# Substitutions in a minibinder against a DUF3090 family protein

The target was a DUF3090 family protein from an Actinomycetes bacterium, and the sequence used may represent only one domain of it.

Target sequence: MSDREIYFQEAERFVAGTVGEPGERAFYLQVRGNKRLLTMSIEKSQVAALAQRVAILIREIRISQPLIAISLQPIDNAPLEAPIDEEFVVGEIGISFDDQKSVIEIELVELTENDAEDPVVVTVALTLGQADSFAKRSNSLVAAGRVACPFCGGPVNKSGHLCPRANGYRR

The site centred on a target strand running from Gly91 to Asp98. On one side lay a helical surface bearing Gln46, Ala49, Arg53, Leu57 and Glu60. On the other lay an acidic sheet surface that included Glu92, Glu105 and Glu107, and a loop carrying Asp99, Gln100 and Lys101 followed the strand. The binder was a 75-residue minibinder with two strands and two helices.

Starting binder sequence: ERERVEFEVFLRSSSGYMYFVYLISSPRAFERAFERFKRKMEKRVGAKSEEYKRQVRLFSLAFILFLIKLARERQ

Predicted starting complex, target first:
């Protein structure tokens, strides 16, 4: 296997996590396995999309294989593991399932500035239970990142928002 | 401000199911994903199999649909 491809066949932990204040949080993915901890920088929108697609895929697998057993995993609420030193920024993401292997594989491809560069590709193989736990935590992180405006209930970030009640229509 | 276009490929054959979803922002990223897909299919069914050829053709069609979707979102 080349130095450009990293495969976590028996990951011990795979989670999304954040650092920073609401509205300006930096998102990361961490995988622990093969006596290694690997951290990648990722955008909130990518985490949300990844979590959504994993959840949809699990539902589709359950429909197509209604007798399949999914070992429920406790939701991992532990923080990201130190050190939080990103190996790279995630560019593209691939998700696959092969019913003969009964694992979901998540491909995480380095974002490169130059098309001539070969990106690093990290592949994490997860049981359906591990994938389910990942998606649930990721959805919670995405949802928790919004601070509700006390006046209108809309999301507020550090740069602010346009609040209809702040325009003087409120009695 | 990278626009990311989601597409998915569901592959069903006599050998079982394979399912692929890609979150891709450019035609170059699609080409790299295609090469990784071909390697996975080759390991699953062999490069000379009719199943491999069919799946490669289906993925190529998905590329055309991706380009159409990308063009529509940039209008």
């Amino acid at each position: 296997m080349s130095d450009r491809e990293i495969y976590f066949q028996e990951a011990e932990r795979f989670v999304a996590g954040t650092v920073g204040e609401p509205g300006e949080r930096a998102f990361y993915l961490q995988v622990r396995g093969n006596k290694r901890l690997l951290t990648m920088s990722i955008e909130k929108s990518q985490v949300a999309a990844l979590a959504q697609r994993v959840a949809i895929l699990i539902r589709e697998i359950r429909i197509s294989q209604p007798l399949i057993a999914i070992s429920l995993q406790p939701i991992d609420n532990a923080p990201l593991e130190a050190p939080i030193d990103e190996e790279f920024v995630v560019g593209e993401i691939g998700i696959s399932f092969d019913d003969q292997k009964s694992v979901i594989e998540i491909e995480l491809v380095e974002l490169t500035e130059n098309d001539a560069e070969d990106p690093v590709v990290v592949t994490v193989a997860l049981t359906l239970g591990q994938a389910d736990s990942f998606a649930k935590r990721s959805n919670s992180l995405v949802a928790a990142g919004r601070v509700a405006c006390p006046f209108c209930g809309g999301p507020v970030n550090k740069s602010g928002h346009l609040c209809p009640r702040a325009n003087g229509y409120r009695r | 401000e990278r626009e990311r276009v989601e597409f998915e490929v569901f592959l069903r054959s006599s050998s079982g199911y394979m399912y692929f979803v890609y979150l891709i922002s450019s035609p170059r990223a699609f080409e790299r994903a295609f090469e990784r897909f071909k390697r996975k299919m080759e390991k699953r069914v062999g490069a000379k199999s009719e199943e491999y050829k069919r799946q490669v053709r289906l993925f190529s069609l998905a590329f055309i649909l991706f380009l159409i979707k990308l063009a529509r979102e940039r209008q």

In the starting model, the binder's second strand paired with the target strand through backbone hydrogen bonds, from binder Val21 to target Ile95 and from binder Leu23 to target Ile93. The binder's first helix laid arginine and lysine side chains across the acidic surface.

All structures and binding outcomes described here were computational estimates, and none was measured. Each variant was made from the running best and compared with it.

## 1. R44H

The R44H variant was predicted to bind the target about as well as the starting design. Arg44, in the binder's first helix, had rested against target Asp98 and formed salt bridges with Asp98 and Asp99. His44 instead hydrogen-bonded to Asp98 and Gln100 and packed against the latter. Elsewhere, binder Arg2 and Arg32 gained hydrogen bonds to the target backbone.

Histidine is shorter than arginine and usually uncharged, so the new polar contacts may have offset the lost charge pairing. The starting design remained the running best.

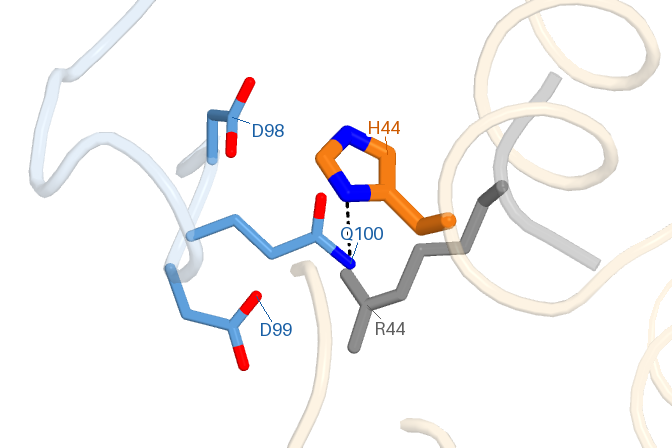
R44H beside target Asp98, Asp99 and Gln100, with the old side chain in gray, the new one in orange and target residues in blue. Only one of the repeated predictions is pictured each time, with dashes for its possible hydrogen bonds; a bond that most other predictions lack is treated as absent in the text.

## 2. E8Q

What E8Q produced was essentially unaltered predicted binding. Glu8, on the binder's first strand, had formed a salt bridge with target Arg53, whereas the similarly sized but neutral Gln8 only grazed it. Binder Arg32 again gained hydrogen bonds to the backbone of target Asp115 and Glu117.

In this background the salt bridge appeared dispensable, or its loss was compensated elsewhere. The substitution was not retained.

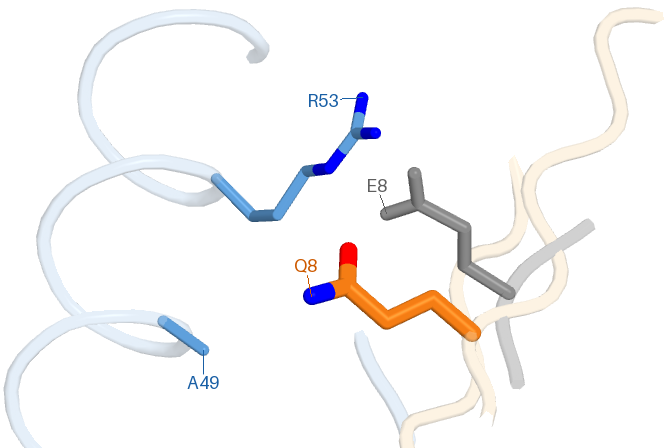
E8Q near target Ala49 and Arg53, with the old binder overlaid on the new pose.

## 3. Y19Q + V21T

When Y19Q + V21T was applied, predicted binding went up. Both positions lay on the binder's pairing strand and faced the target helix. Tyr19 had hydrogen-bonded to target Arg53 and packed against Leu57. Gln19 gave up that hydrogen bond, kept the Leu57 contact and paired backbone to backbone with target Phe97. Thr21 preserved valine's contact with Arg53 and its backbone bond to Ile95, and it also packed against Ile95. The pose shifted, and binder Ala29 came to rest on target Glu92.

Removing a bulky ring may have allowed the strands to pair over a longer stretch, while threonine retained the branched shape that suits a strand. Neither substitution could be credited alone. This variant became the running best.

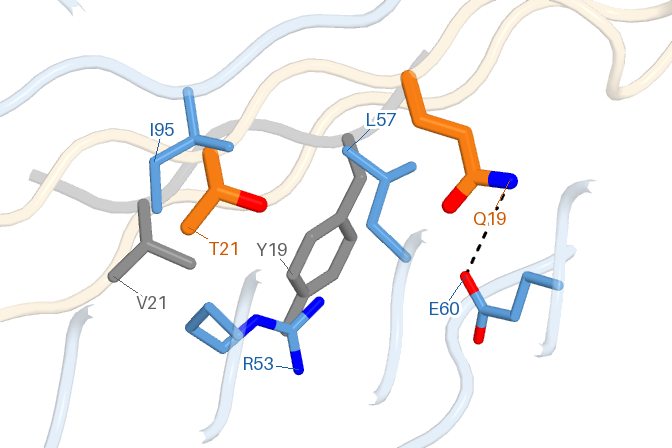
Y19Q + V21T among target Arg53, Leu57, Glu60 and Ile95, with the old binder overlaid on the new pose.

## 4. F10Y + K69T

The F10Y + K69T variant was expected to bind about as well as the running best. Phe10, on the binder's first strand, had made only marginal contact with target Arg53, and the added hydroxyl of Tyr10 formed a hydrogen bond with target Glu60. Position 69, in the second helix, had no persistent target contact as either lysine or threonine. Binder Glu8 gained packing against Arg53, while binder Tyr17 lost its contact with target Ser64.

An exposed hydrogen bond competes with water, which may explain why the new one brought no evident net benefit. Neither substitution was carried forward.

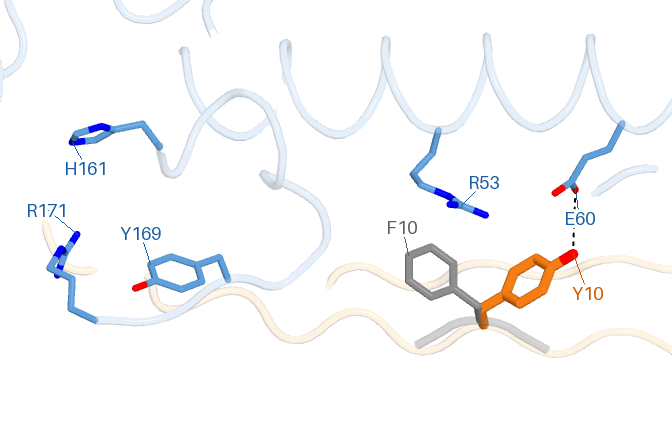
F10Y with target Arg53, Glu60, His161, Tyr169 and Arg171.

## 5. Y17G

Y17G produced tighter predicted binding. In the running best, Tyr17 sat in the loop leading into the binder's pairing strand and leaned on target Ser64 and Gln65. Gly17 lost those contacts and made a backbone-to-backbone hydrogen bond with target Asp99. The pose shifted again, with binder Met18 packing against target Asp98 and binder Lys40 hydrogen-bonding to target Ser96.

Glycine has no side chain and can adopt backbone angles that other residues disfavor. It probably let the loop settle against the end of the target strand. Y17G joined Y19Q and V21T in the running best.

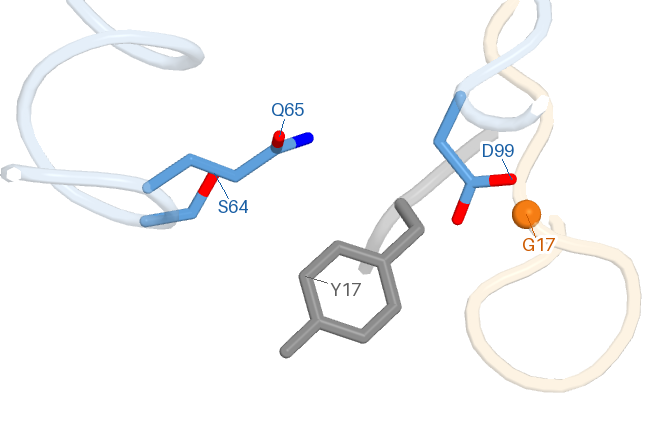
Y17G near target Ser64, Gln65 and Asp99.

## 6. F20K

With F20K, predicted binding fell sharply. Phe20, in the middle of the binder's pairing strand, had packed against target Ser96. The lysine variant could not be placed reliably on the target, so its contacts were unknown.

Although lysine might seem suited to the nearby acidic residues, it could not supply a flat, nonpolar face to cover the small serine. The ring may also have supported the binder's own fold. Phe20 was retained.

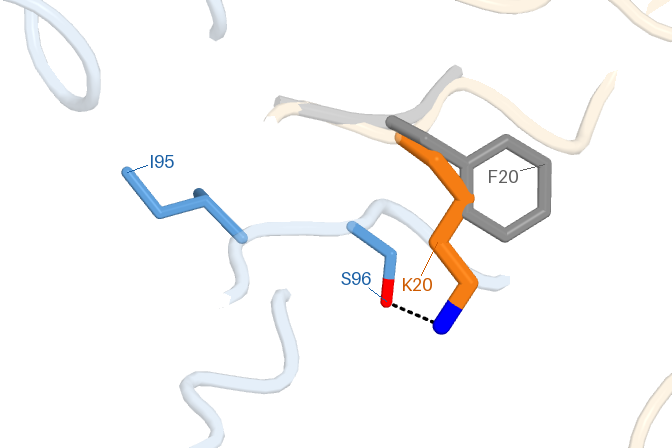
F20K with target Ile95 and Ser96.

## 7. G17M + Q19F

The G17M + Q19F variant was predicted to bind the target far worse. Binder Met17 lost the backbone bond that glycine had made with target Asp99 and only brushed Phe97. Binder Phe19 lost both the packing against target Leu57 and the backbone bond with Phe97, leaving faint contacts with Ile95 and Ser96. The pose moved, and binder Met18 left target Asp98.

Added hydrophobic bulk appeared to pry apart this end of the strand pairing, although the two substitutions' effects could not be separated. Both were discarded.

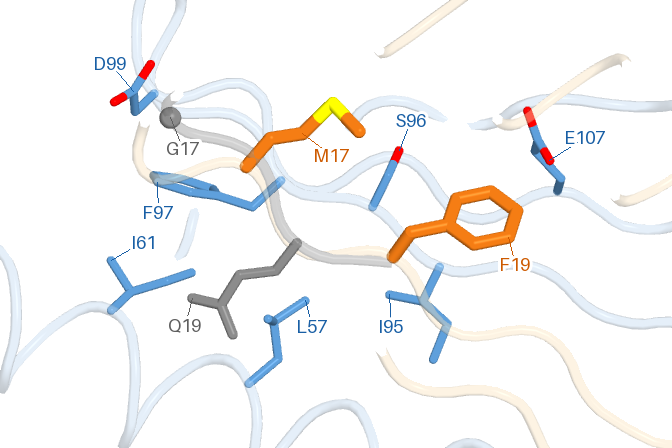
G17M + Q19F near target Leu57, Ile95, Ser96, Phe97 and Asp99.

## 8. R4M

What R4M produced was weaker predicted binding. Arg4, in the binder's N-terminal loop, had formed a salt bridge with target Glu43, whereas Met4 packed against target Gln46. Binder Glu1 gained a hydrogen bond to target Ser45 and binder Glu6 gained a salt bridge with target Arg53, while binder Thr21 lost its packing against target Ile95.

Methionine kept much of arginine's length but none of its charge or hydrogen-bond donors, which probably made it a poorer match for this polar patch. Arg4 was kept.

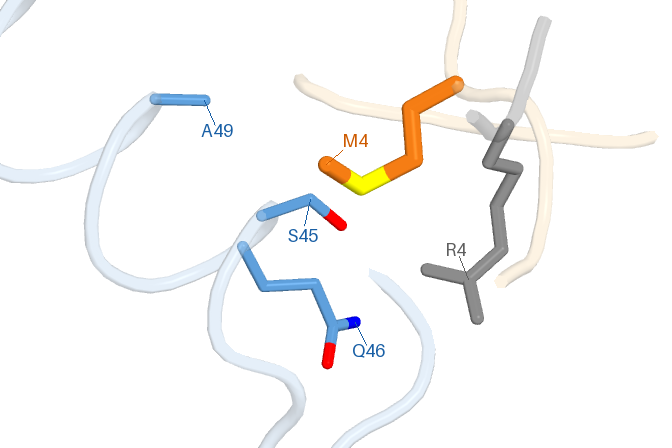
R4M near target Ser45, Gln46 and Ala49, with the old binder overlaid on the new pose.

## 9. Y22L

When Y22L was introduced, predicted binding dropped steeply. Tyr22, on the binder's pairing strand, had lain over target Gly94. The leucine variant yielded no dependable model of the complex.

A glycine in a sheet leaves a shallow hollow that an aromatic ring from the neighboring strand can cover. The shorter, branched leucine probably could not fill it in the same way. The running best kept Tyr22.

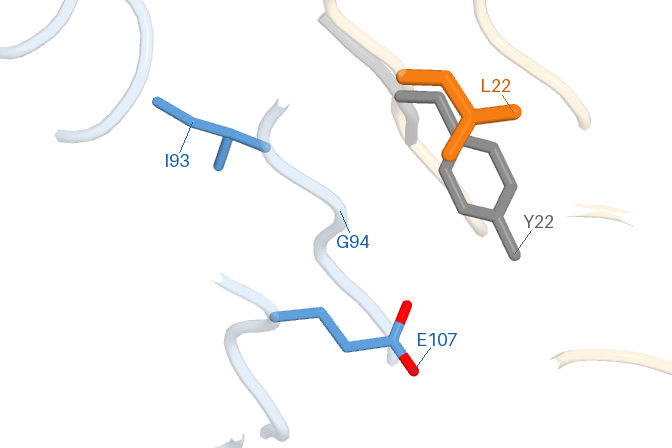
Y22L with target Ile93, Gly94 and Glu107.

## 10. R2N + A33Y

The R2N + A33Y variant was computed to bind far worse. Arg2, near the binder's N terminus, had formed a salt bridge with target Glu43. Ala33, in the first helix, had made no lasting target contact. With both replaced, the binding pose became too uncertain to interpret.

Asparagine removed a favorable charge, and tyrosine may have crowded the space between the binder helix and the target strand. Either or both could have been responsible, and neither was kept.

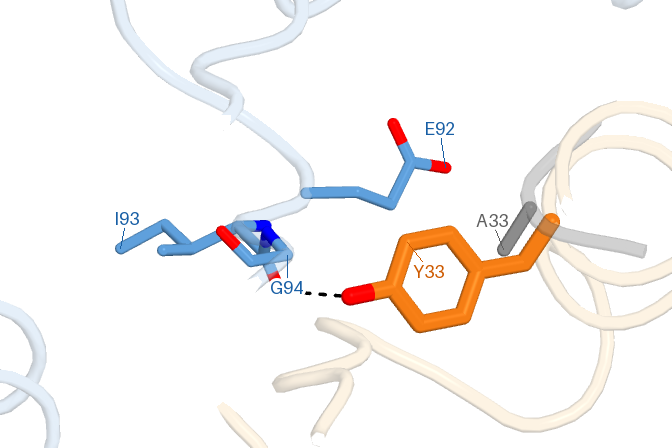
A33Y near target Glu92, Ile93 and Gly94.

## 11. Q19Y

Q19Y, which restored the binder's original residue at this position, weakened predicted binding. Like glutamine, Tyr19 packed against target Leu57 and bonded to the backbone of Phe97, and it added packing against Phe97. However, binder Met18 lost its contact with target Asp98, binder Thr21 lost its packing against target Ile95, and binder Arg39 lost its salt bridge with target Glu5.

The ring may have gained local contact at the expense of the surrounding fit. This single substitution showed that the predictions preferred glutamine to tyrosine in this background, and Gln19 stayed.

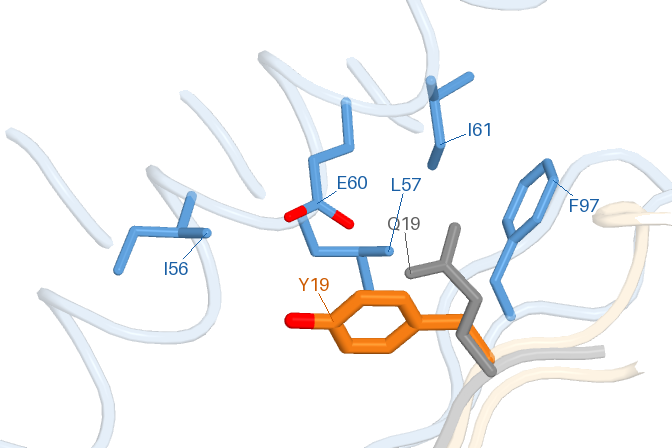
Q19Y among target Ile56, Leu57, Glu60, Ile61 and Phe97.

## 12. E8N

With E8N, predicted binding went down by a large margin. The salt bridge from binder Glu8 to target Arg53 was replaced by a hydrogen bond from the shorter, neutral Asn8. Binder Glu6 formed its own salt bridge with Arg53 and binder Gly17 gained a backbone hydrogen bond to target Asp99, while binder Thr21 lost its packing against target Ile95.

Loss of charge alone was an incomplete explanation, since E8Q had been tolerated in the starting design. Asparagine's shorter reach and poorer suitability for strands may have added to the cost. Glu8 was retained.

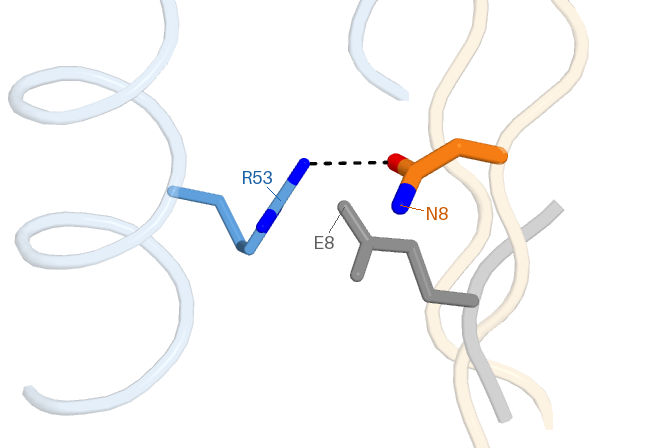
E8N beside target Arg53, with the old binder overlaid on the new pose.

## 13. F20W

The F20W variant was predicted to bind the target worse. Binder Trp20 packed against target Ser96, as phenylalanine had. Binder Arg36 gained contact with target Val121, but the Thr21 packing against target Ile95 and the Arg39 salt bridge with target Glu5 disappeared.

The larger ring may have disturbed neighboring side chains. Together with the more severe F20K result, this suggested that the position favored an aromatic residue of about phenylalanine's size. The running best was unchanged.

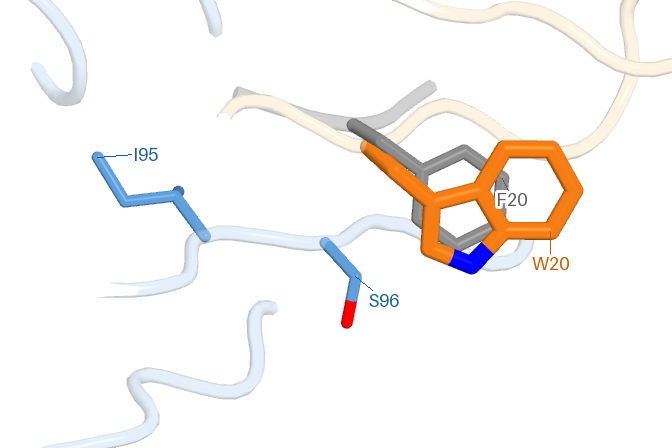
F20W with target Ile95 and Ser96.

## 14. A33I + R39I

A33I + R39I produced much weaker predicted binding. Both positions lay in the binder's first helix. Ile33 reached target Glu92, which alanine had not steadily contacted, while Ile39 lost arginine's salt bridge with target Glu5 and made no replacement contact. Binder Arg36 took up a salt bridge with Glu5 and packed against target Val121, and binder Ile24 met Glu92. Binder Met18, Thr21 and Arg28 lost their packing against target Asp98, Ile95 and Asp115, respectively.

Nonpolar side chains were probably poor partners for this acidic surface. Both variants that enlarged Ala33 fared badly, but each carried a second substitution, so crowding there remained only a possibility. The pair was dropped.

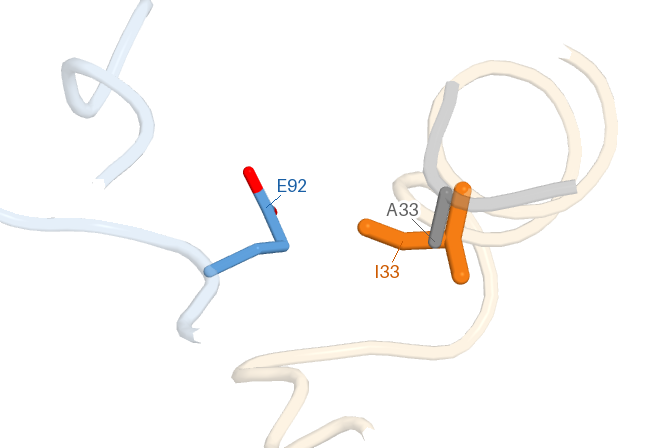
A33I beside target Glu92.

## 15. E8Q

When E8Q was applied again, now alongside Y17G, Y19Q and V21T, predicted binding went down. As before, binder Gln8 lost the salt bridge with target Arg53 and scarcely contacted it. This time no compensating contacts appeared elsewhere.

The salt bridge may have mattered more in the shifted pose, showing how a substitution's effect can depend on its background. Glu8 remained in place.

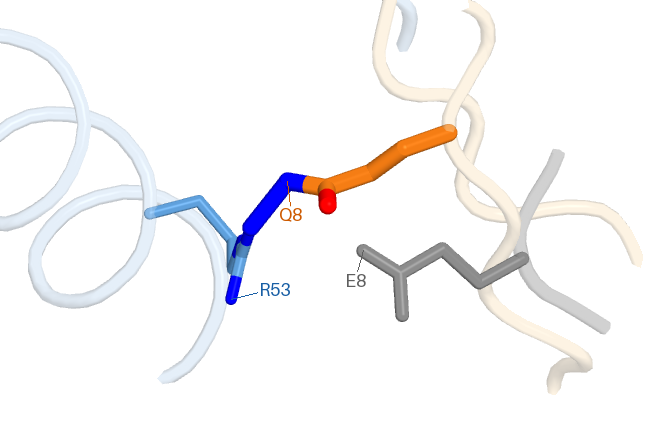
E8Q beside target Arg53, with the old binder overlaid on the new pose.

## 16. K43E

The K43E variant was predicted to bind the target better. Lys43, in the binder's first helix, had made no sustained target contact, and Glu43 only just reached target Lys101. Binder Thr21 lost its packing against target Ile95, which indicated that this contact alone was unlikely to account for the earlier declines.

Reversing the charge may have turned repulsion from Lys101 into weak attraction, but no salt bridge was seen and the contacts did not establish a cause. K43E was added to the running best.

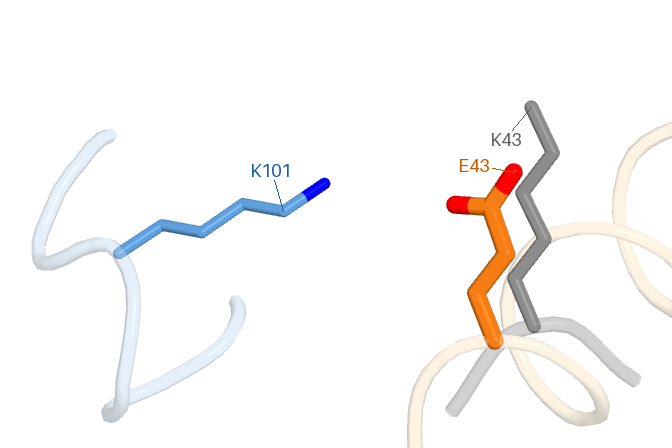
K43E near target Lys101.

## 17. L58I

What L58I produced was far weaker predicted binding. Position 58 lay in the binder's second helix, and neither leucine nor isoleucine made steady contact with the target, so interface contacts did not explain the result.

Isoleucine branches closer to the backbone and is less favorable in helices, and it may have disturbed the binder's internal packing. Leu58 was kept.

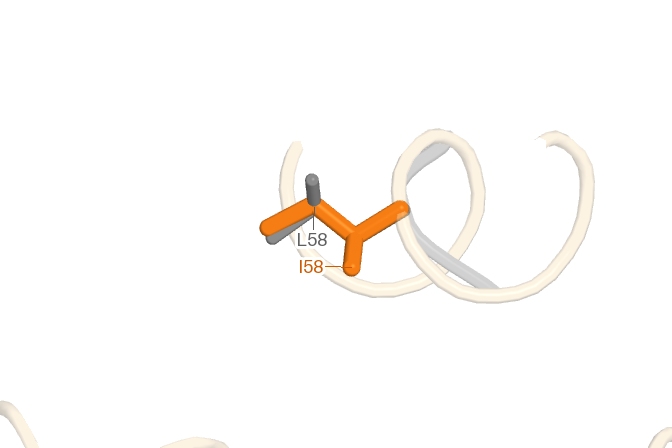
L58I, with no target residue close enough to be drawn.

## The best design and what the target favored

The best design overall came from variant 16 and carried Y17G + Y19Q + V21T + K43E. It was predicted to bind far better than the starting design, and its interface was modelled with confidence.

Final binder sequence: ERERVEFEVFLRSSSGGMQFTYLISSPRAFERAFERFKRKMEERVGAKSEEYKRQVRLFSLAFILFLIKLARERQ

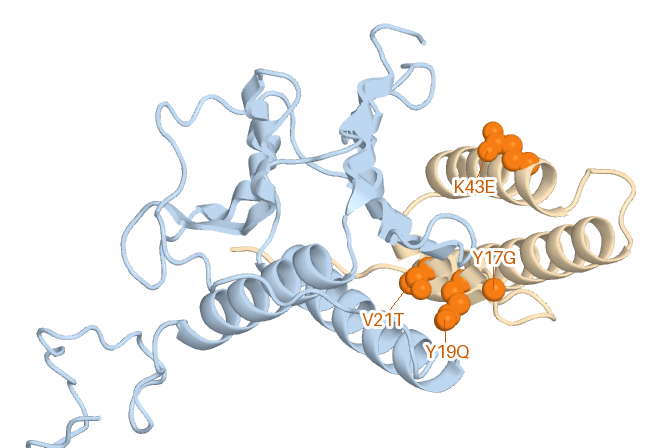
The final complex, with the target in pale blue, the binder in pale orange and the side chains that differ from the start as orange spheres.

The predictions favored an extended backbone pairing, with binder Gly17, Gln19, Thr21 and Leu23 bonded to target Asp99, Phe97, Ile95 and Ile93, respectively. Glycine at position 17 and glutamine at 19 were preferred to tyrosine. Thr21 packed against target Arg53, although its separate contribution was not tested, and Leu23 rested on target Ala49 and Ile93. On the strand's other face, the models favored phenylalanine at 20 over target Ser96 and tyrosine at 22 over target Gly94.

Around this strand, the predictions favored complementary charge. Binder Arg32, Arg36, Lys40 and Arg44 paired with the target's acidic Glu92, Glu107, Glu105, Asp98 and Asp99, although histidine was tolerated at 44 in the starting design. Binder Glu8 and Arg12 paired with target Arg53 and Glu60. Arginine was preferred to methionine at position 4, where it finally contacted target Ser45, Gln46 and Val90, and glutamate was preferred to lysine at 43, near target Lys101.

The predictions argued against adding bulk at binder positions 17, 19 and 20, replacing the rings at 20 or 22 with nonaromatic side chains, and neutralizing Glu8 once the strand pairing had lengthened. Less certainly, they disfavored enlarging Ala33 or removing Arg2 or Arg39. They also favored keeping Leu58, even though it lay away from the interface.